# Mutating a nanobody against carboxy-S-adenosyl-L-methionine synthase

Our target was bacterial carboxy-S-adenosyl-L-methionine synthase.

Target sequence: MKKDTLFATRKEPVPAFDFNESVASVFSDMLERSVPMYRESITRQAELALDFYRSKTLIYDLGCSHGNFGMLAGKRFGDRPFSMVGVDSSPPMIEKYKQRLEQESFRDNIVLVCDRVENLCLGNASVVVVNLTLQFLSLDRRDTLISDIYTALVPGGILLLTEKVLAWDSSIAAVHLDYYSRFKRENGYSELEISQKREALENVLVPETLEVHQQRLARAGFDRMDVWLKWFNFASMIAVKPERPGK

Starting nanobody, numbered sequentially rather than by an antibody scheme: QVQLVESGGGLVQAGGSLRLSCAASRRLSSFFAVAWFRQAPGKEREFVAKIIWLIGDTTYGDSVKGRFTISRDKGKNTVYLQMDSLKPEDTAVYYCAAGKAVRKTNRPEDYDYWGQGTQVTVSS

The two are predicted to dock like this:
């Protein structure tokens, strides 16, 4: 795993964050050291996907990047049949994911699509995963994506959503940012790295409150939802599409 | 590089049946969808059918719905088009196509790779 040092040297100006080749080369390390409880979150997501997956349906990994969820889920499925579509608009991320899949027995269970998630006709899914992706979409497109996901899910299907979240109170939000900076320092990032990456993300990553996410899910038609993992400014959520009437 | 090779074309009487095959030089599991298009002389390429490789879901053009069936054999890495109740207006060159991404439309520009085509002629 190549170590992330992308912001280790002073930059003037700090460029906007871009999911380019340099990011792709260090992305596993970046996630492990920048996303609190990342391995716990994706491990439980893989287990939830296995439990809720229905034969002859799809798992969608929207914003799949270089495939950390898909690699873990594929190993957890083992010899059990499954079908997954990984979607990401970054060509270098998709290329890295292809390379990782070539060594795996489940490579033929996963199709990779290099495109924006908005351009796909989603359908016939029992599991949809959206990890740290909705926060990069413009606010007006988020409602549409969640509605499309709801429509694509079979009855009883699930959405697994992990997002950076905003506290409703500004003073508590400041505590969250402080603890997030402490987390990154504890994981070996310098003050320069922390400040430069924050600046690079300032206008491209737009977090929302849990309440806004919950309202969006409810408006789309999800009738059961829960936050099952929360760390200050990060949350992992499950939303369930209503079952068919039980008769 | 992907090579798609169609076979099974030929001359058939109206009301008859024909089965086309599309074989690929690379695993079709690397594509989201495999489709058949057709082109009659002097006309644009027309969508006939597509199959979502992973799950087998199918979509048909209005002019062939109920008469044609697209299918796949994962073990043979092959896609088929079973054409029943053939009409003279089904006469065309039939093309196999494969795409990495599926747009909201079933247009030729949504597919990255194309076969050379096989002629189907339906006599009255």
């Amino acid at each position: 795993m190549k170590k992330d040092t992308l912001f280790a040297t002073r930059k003037e100006p700090v460029p906007a964050f871009d999911f380019n080749e340099s990011v792709a080369s260090v992305f596993s390390d970046m996630l492990e050291r920048s996303v609190p409880m990342y391995r716990e979150s994706i491990t439980r997501q893989a287990e939830l996907a296995l439990d809720f997956y229905r034969s002859k349906t799809l798992i969608y990994d929207l914003g799949c990047s270089h495939g950390n969820f898909g690699m873990l889920a594929g190993k957890r499925f083992g010899d059990r049949p499954f079908s997954m579509v990984g979607v990401d608009s970054s060509p270098p991320m998709i290329e890295k994911y292809k390379q990782r899949l070539e060594q795996e027995s489940f490579r033929d269970n996963i199709v990779l699509v290099c495109d924006r998630v908005e351009n796909l006709c989603l359908g016939n899914a029992s599991v949809v995963v959206v990890n740290l992706t909705l926060q990069f979409l413009s606010l007006d497109r988020r409602d549409t994506l969640i509605s499309d996901i709801y429509t694509a899910l079979v009855p009883g299907g699930i959405l697994l959503l992990t997002e950076k979240v905003l506290a409703w109170d500004s003073s508590i939000a400041a505590v969250h940012l402080d603890y997030y900076s402490r987390f990154k320092r504890e994981n070996g990032y310098s003050e320069l790295e922390i400040s430069q990456k924050r600046e690079a993300l300032e206008n491209v990553l737009v977090p929302e409150t849990l309440e806004v996410h919950q309202q969006r899910l409810a408006r789309a038609g999800f009738d059961r939802m829960d936050v099952w993992l929360k760390w200050f400014n990060f949350a992992s959520m499950i939303a369930v599409k209503p079952e068919r009437p039980g008769k | 590089q992907v090579q798609l090779v169609e076979s099974g074309g030929g001359l058939v009487q109206a009301g008859g049946s024909l089965r086309l095959s599309c074989a690929a030089s690379r695993r079709l599991s690397s594509f989201f969808a495999v489709a058949w298009f057709r082109q009659a002389p002097g006309k644009e390429r027309e969508f006939v059918a597509k199959i979502i490789w992973l799950i087998g879901d199918t979509t048909y053009g209005d002019s062939v719905k109920g008469r044609f069936t697209i299918s796949r054999d994962k073990g043979k890495n092959t896609v088929y088009l079973q054409m029943d109740s053939l009409k003279p207006e089904d006469t065309a060159v039939y093309y196999c196509a494969a795409g990495k991404a599926v747009r909201k439309t079933n247009r030729p520009e949504d597919y990255d790779y194309w076969g050379q085509g096989t002629q189907v002629t339906v006599s009255s």

Structures and outcomes alike were computed, not measured, with each mutation judged by how the predicted interface scored.

## Round 1: I55V/R103T

We began with I55V/R103T, and predicted affinity fell. In the starting binder, Ile55 of CDR2 rested against target Leu58 and Asn124, while Arg103 of CDR3 formed a salt bridge with target Asp115. The variant could not be placed reliably. Threonine carries no charge, so losing that bridge was a plausible cause.

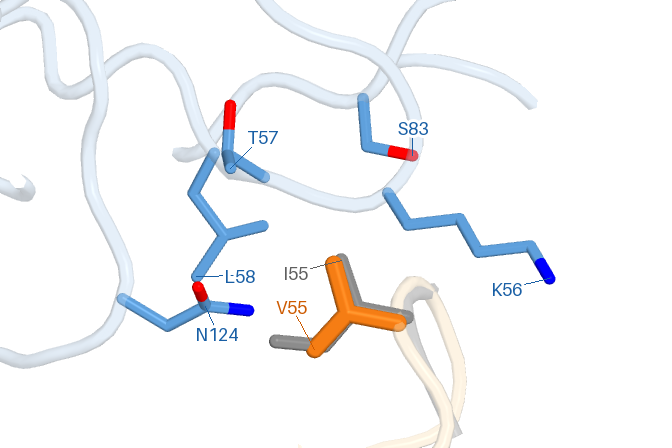
I55V near target Leu58 and Asn124, with the old side chain gray, the new one orange and the target's residues blue. The close-ups each come from a single predicted structure, whose polar contacts are dashed; the description keeps to bonds found in a majority of the models.

## Round 2: I55V/E109S

I55V/E109S left predicted affinity about unchanged. The binder's shorter Val55 still reached target Leu58 and also met Lys56 and Thr57, while binder position 109 made no lasting contact before or after. Valine seemed tolerable, then, which pointed to R103T as the likelier problem in round 1. The starting nanobody remained the best design so far.

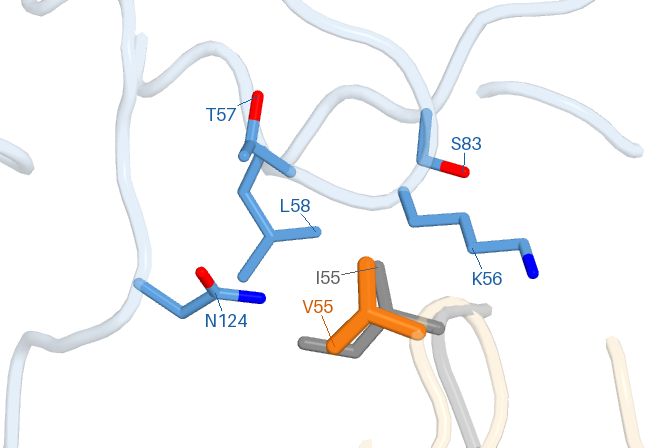
I55V beside target Lys56, Thr57 and Leu58.

## Round 3: L54F/I55Y/D57E/A101R

Next came L54F/I55Y/D57E/A101R, which was far inferior by the score. The binder's Leu54 had nestled among target Leu58, Ser83, Asn109 and Val111, mostly strand residues, and its Asp57 had hydrogen-bonded to target Asn124. Ala101 had no regular partner. No dependable binding arrangement emerged, perhaps because neighbouring aromatic rings were too bulky for a patch that had accommodated leucine and isoleucine.

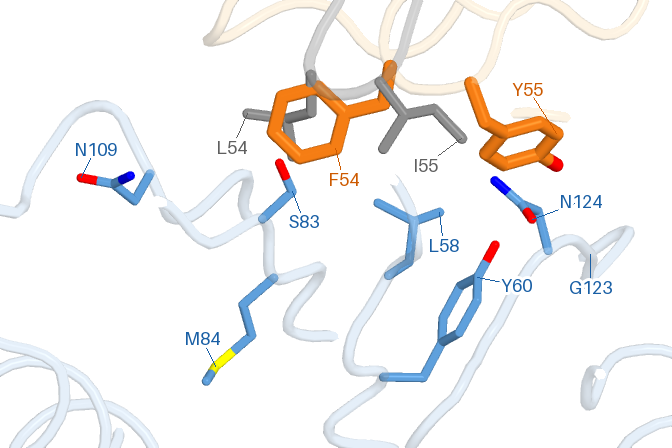
L54F and I55Y with target Leu58, Tyr60, Ser83 and Asn124.

## Round 4: F31Q/L54A/D57Y/K100L

With F31Q/L54A/D57Y/K100L, predicted affinity fell sharply, and the binder's position became uncertain. Alanine removed most of Leu54's hydrophobic surface, and tyrosine replaced the aspartate that had bonded to target Asn124. Binder Phe31 had only grazed target Val111. Removing binder Lys100 might have eased repulsion from target Lys98, but any such benefit was apparently overwhelmed.

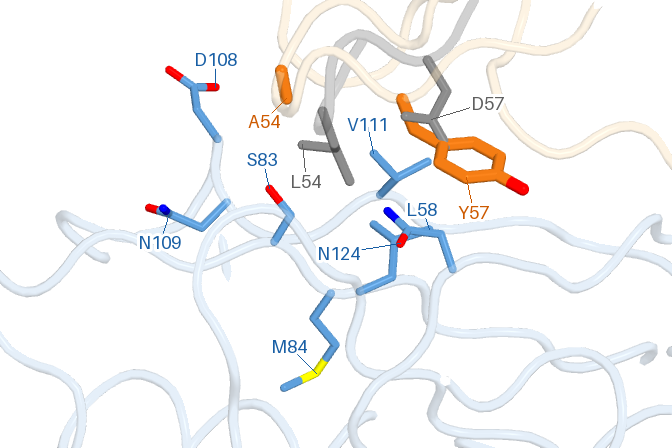
L54A and D57Y with target Leu58, Ser83, Val111 and Asn124.

## Round 5: S29Y/L54I/I55W/A101T

S29Y/L54I/I55W/A101T was predicted to destabilize the complex greatly. In CDR1, the binder's small Ser29 had hydrogen-bonded to Asp108 on a target helix, and a tyrosine hydroxyl would sit much farther out. In CDR2, isoleucine moved the branch point and tryptophan added bulk beside target Leu58. Crowding was conceivable at either site, but there was no trustworthy pose to check.

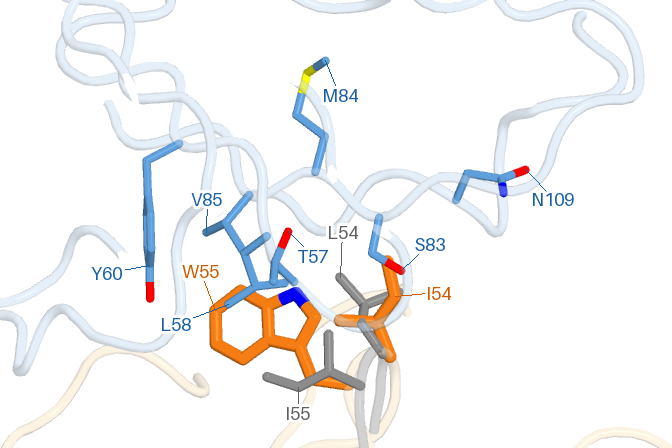
I55W and L54I laid onto the earlier design's pose, near target Leu58, Tyr60 and Ser83.

## Round 6: R27H/A101D

The pair R27H/A101D proved far inferior by the score. Binder Arg27, in CDR1, had lain against target Arg107 despite their like charges and formed a salt bridge with Asp108. Histidine, shorter and mostly neutral, would struggle to keep that bridge. Yet the variant's placement was unresolved, and the new charge in CDR3 could also have mattered.

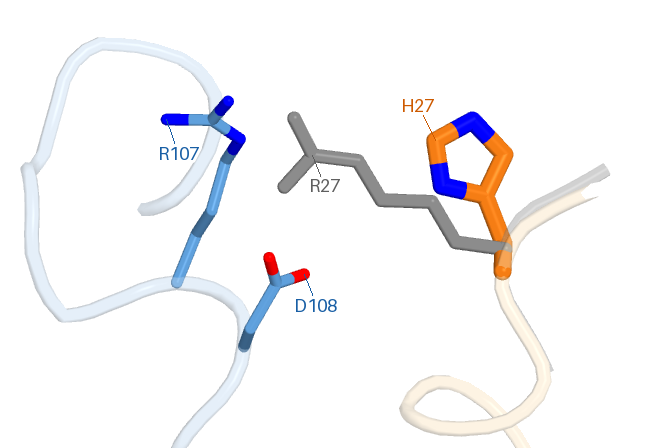
R27H beside target Arg107 and Asp108.

## Round 7: K100E/V102I

With K100E/V102I, both in CDR3, predicted affinity rose. Binder Lys100 had sat close to target Lys98, and glutamate removed that pairing of positive charges while only brushing target Val113. Binder Val102 had skimmed target Asn119, Leu120 and Cys121, whereas isoleucine, one carbon larger, settled against Val113, Leu120 and Cys121.

Reduced repulsion, fuller hydrophobic packing or both could explain the gain. This became the best design so far, and both mutations were carried forward.

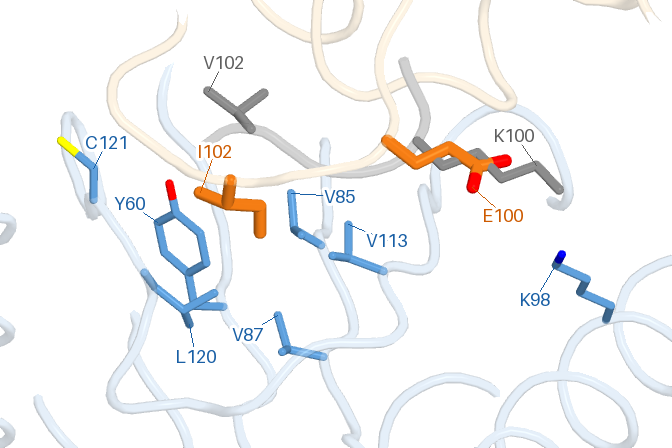
V102I and K100E with target Lys98, Val113, Leu120 and Cys121.

## Round 8: I55H/I102M

On that new background, I55H/I102M lowered predicted affinity steeply. Both binder isoleucines had supplied packing, Ile55 against target Lys56, Thr57, Leu58 and Asn124, and Ile102 against Val113, Leu120 and Cys121. Histidine is more polar and methionine longer and more flexible, so either might have spoiled the fit. The new contacts could not be established.

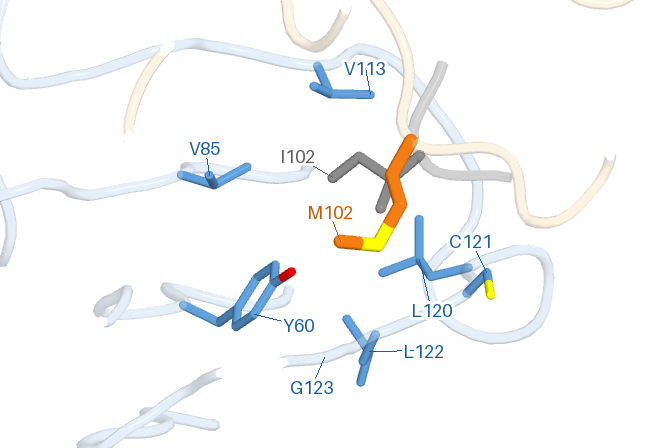
I102M laid onto the earlier design's pose, among target Val113, Leu120 and Cys121.

## Round 9: D57Y/R103A

D57Y/R103A was predicted to destabilize the complex severely. Consider what those binder residues had been doing: Asp57 hydrogen-bonded to target Asn124, and Arg103 paired with target Asp115. Replacing both polar links to the target's loops at once may have been why no convincing pose remained.

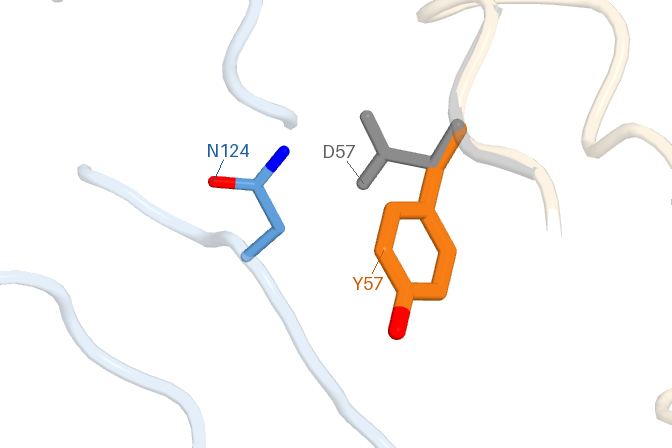
D57Y laid onto the earlier design's pose, next to target Asn124.

## Round 10: S30D/A33S/I52V/G99S

The combination S30D/A33S/I52V/G99S was superior by the score. Binder Ser30 had scarcely reached target Val111, but Asp30 formed a salt bridge with target Arg107. That put a negative charge by an arginine that also lay close to the binder's positive Arg27.

It was an appealing explanation, since binder positions 33, 52 and 99 had no persistent target contact before or after. Still, they could have influenced loop shape, so we could not credit Asp30 alone. All four mutations entered the best design so far.

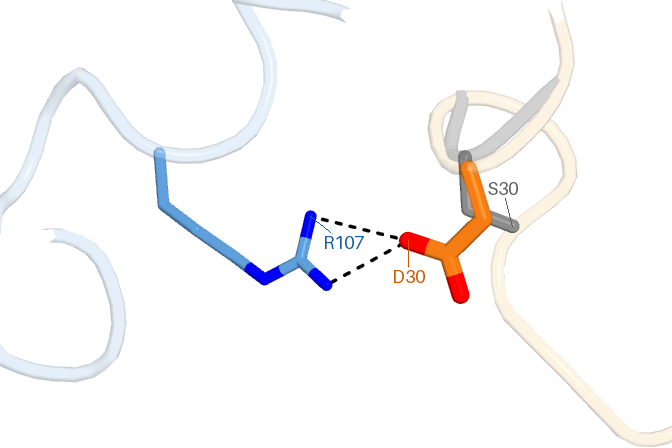
S30D beside target Arg107.

## Round 11: R27Y/I102L

Predicted affinity dropped a long way with R27Y/I102L, and the binding geometry became unclear. Tyrosine could not reproduce binder Arg27's salt bridge to target Asp108. By now, binder Ile102 had a backbone-to-backbone hydrogen bond with target Cys121 as well as its packing. Leucine, equal in size but differently branched, might have disturbed that close approach.

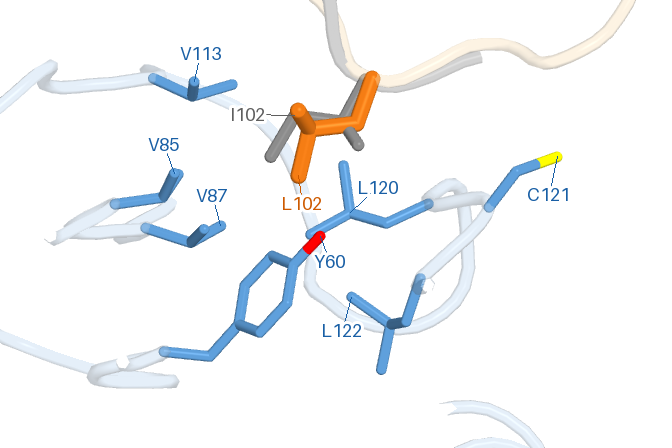
I102L among target Val113, Leu120 and Cys121.

## Round 12: R27P/F32L/L54I/D57Y

R27P/F32L/L54I/D57Y came out far inferior by the score. Every replaced binder residue had a role. Arg27 paired with target Asp108, Phe32 lay on target Val85, and Asp57 bonded to target Asn124. Leu54 both packed and made a backbone hydrogen bond to target Ser83. With so much altered and no reliable pose, we could not apportion the loss.

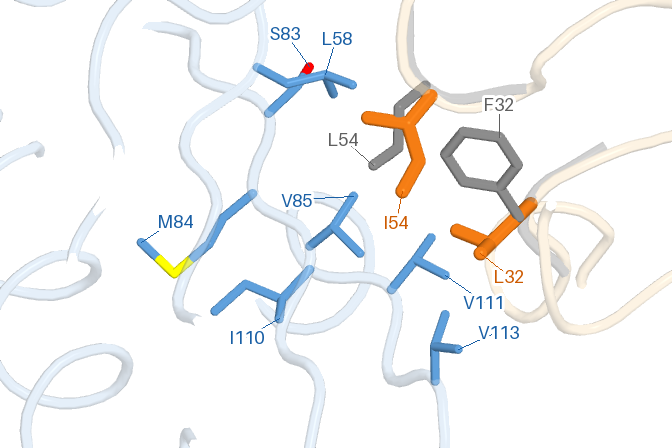
L54I and F32L laid onto the earlier design's pose, with target Leu58, Ser83, Val85 and Val111.

## Round 13: I55L/D57K

The CDR2 pair I55L/D57K was predicted to destabilize the complex strongly. Both original binder residues had met target Asn124, with Ile55 also touching Leu58. Lysine replaced a short hydrogen-bond acceptor with a long, positive donor, making it the more obvious suspect. Leucine's different shape could have contributed too, and the variant's contacts were too uncertain to decide.

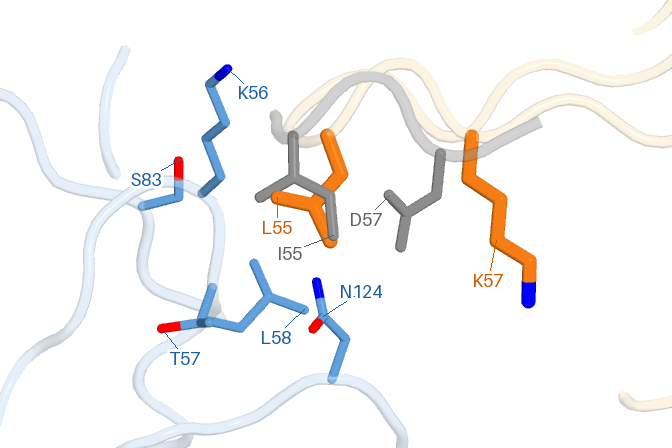
I55L and D57K near target Lys56, Leu58 and Asn124.

## Round 14: S29E/D30Y/L54V/R103S

S29E/D30Y/L54V/R103S brought a large fall in predicted affinity. The binder gave up the charges that had paired with target Arg107 and Asp115, and gained an acid where Ser29 had bonded to the acidic target Asp108. Valine also shortened the hydrophobic side chain at binder position 54. Any of these could have hurt, and no well-defined complex was obtained.

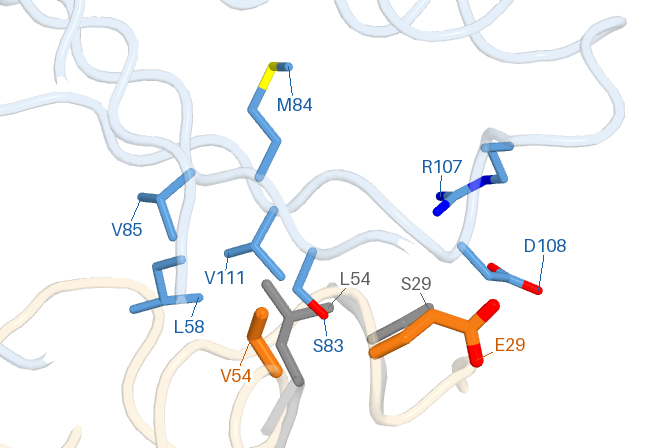
L54V and S29E laid onto the earlier design's pose, with target Leu58, Ser83, Arg107 and Asp108.

## Round 15: A101G/Y111F

A101G/Y111F, in CDR3, was predicted to stabilize the complex. Binder position 101 made only glancing contact with target Val113 as either alanine or glycine, and binder position 111 had no consistent partner in either form. The contacts did not explain this gain, although a change in the loop's conformational preferences was possible. Both mutations joined the best design so far.

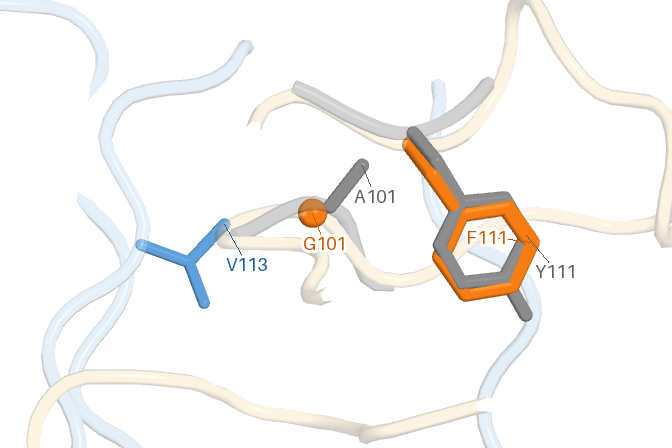
A101G and Y111F, shown with target Val113.

## Round 16: L54Y/E100Y

By the score, L54Y/E100Y was far inferior. Binder Glu100 had only brushed target Leu112 and Val113, whereas Leu54 had been seated among target Leu58, Ser83, Asn109 and Val111. The variant could not be positioned with confidence. A ring at position 54 may have been too large, as suspected in round 3, though the second tyrosine could not be cleared.

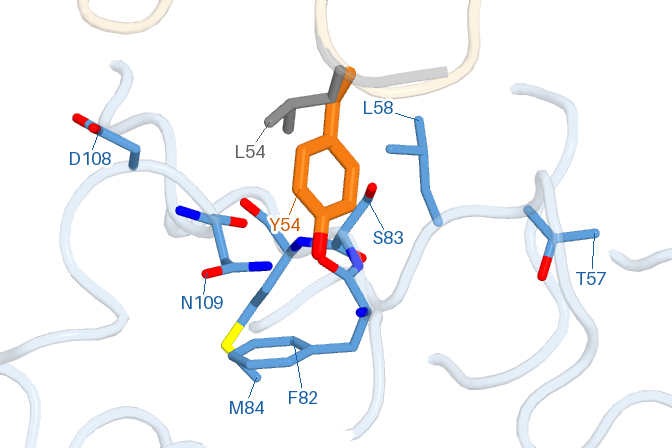
L54Y laid onto the earlier design's pose, near target Leu58, Ser83 and Asn109.

## Round 17: R27K/D57Y

With R27K/D57Y, predicted affinity fell heavily, and no credible pose emerged. Binder Arg27 had been bridging to both Glu102 and Asp108 of the target. Lysine kept the charge but lacked the broad guanidinium group suited to engaging two acids. However, D57Y again replaced the partner of target Asn124, so lysine's own effect stayed unknown.

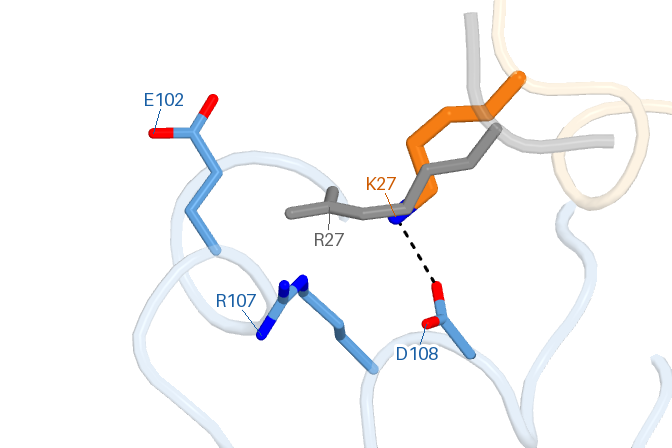
R27K with target Glu102, Arg107 and Asp108.

## The final design and what the predictions favored

The overall best came from round 15 and carried S30D/A33S/I52V/G99S/K100E/A101G/V102I/Y111F. It was far superior to the start by the score, although its interface was predicted with only moderate confidence.

Final sequence: QVQLVESGGGLVQAGGSLRLSCAASRRLSDFFSVAWFRQAPGKEREFVAKIVWLIGDTTYGDSVKGRFTISRDKGKNTVYLQMDSLKPEDTAVYYCAASEGIRKTNRPEDFDYWGQGTQVTVSS

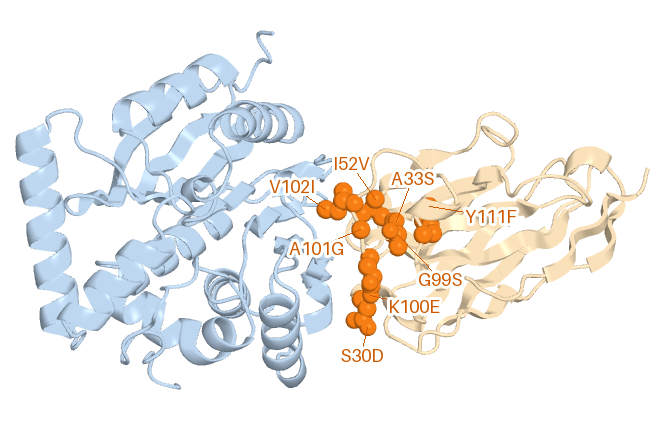
The whole final complex, with the target pale blue, the binder pale orange and side chains that differ from the start as orange spheres.

So what did this target want from a binder? First, the predictions favored closely fitted hydrophobic side chains along its strands and nearby loops. Binder Leu54 sat among target Leu58, Ser83, Asn109 and Val111, and binder Phe32 covered target Val85. Isoleucine, or apparently valine, suited binder position 55 beside target Leu58. Binder Ile102 lay against target Val113, Leu120 and Cys121, and binder Lys104 also leaned on that cysteine.

Second, they favored matched polar partners: the binder's Arg27 for target Glu102 and Asp108, its small Ser29 for Asp108, and its Asp57 for Asn124. Acids at binder positions 30 and 100 accompanied gains, one pairing with target Arg107 when introduced and the other replacing a lysine near target Lys98. Every variant lacking binder Arg103 was inferior by the score, although its bridge to target Asp115 was not among the final design's main contacts.

The predictions argued against aromatic rings at binder positions 54, 55 and 57, against reshaping Leu54, against leucine or methionine at 102, and against giving up Arg27 or Asp57. Those mutations always came with others, so each warning was an inference from combinations. The predicted gains came from keeping the established contacts while adjusting charge and fit around them.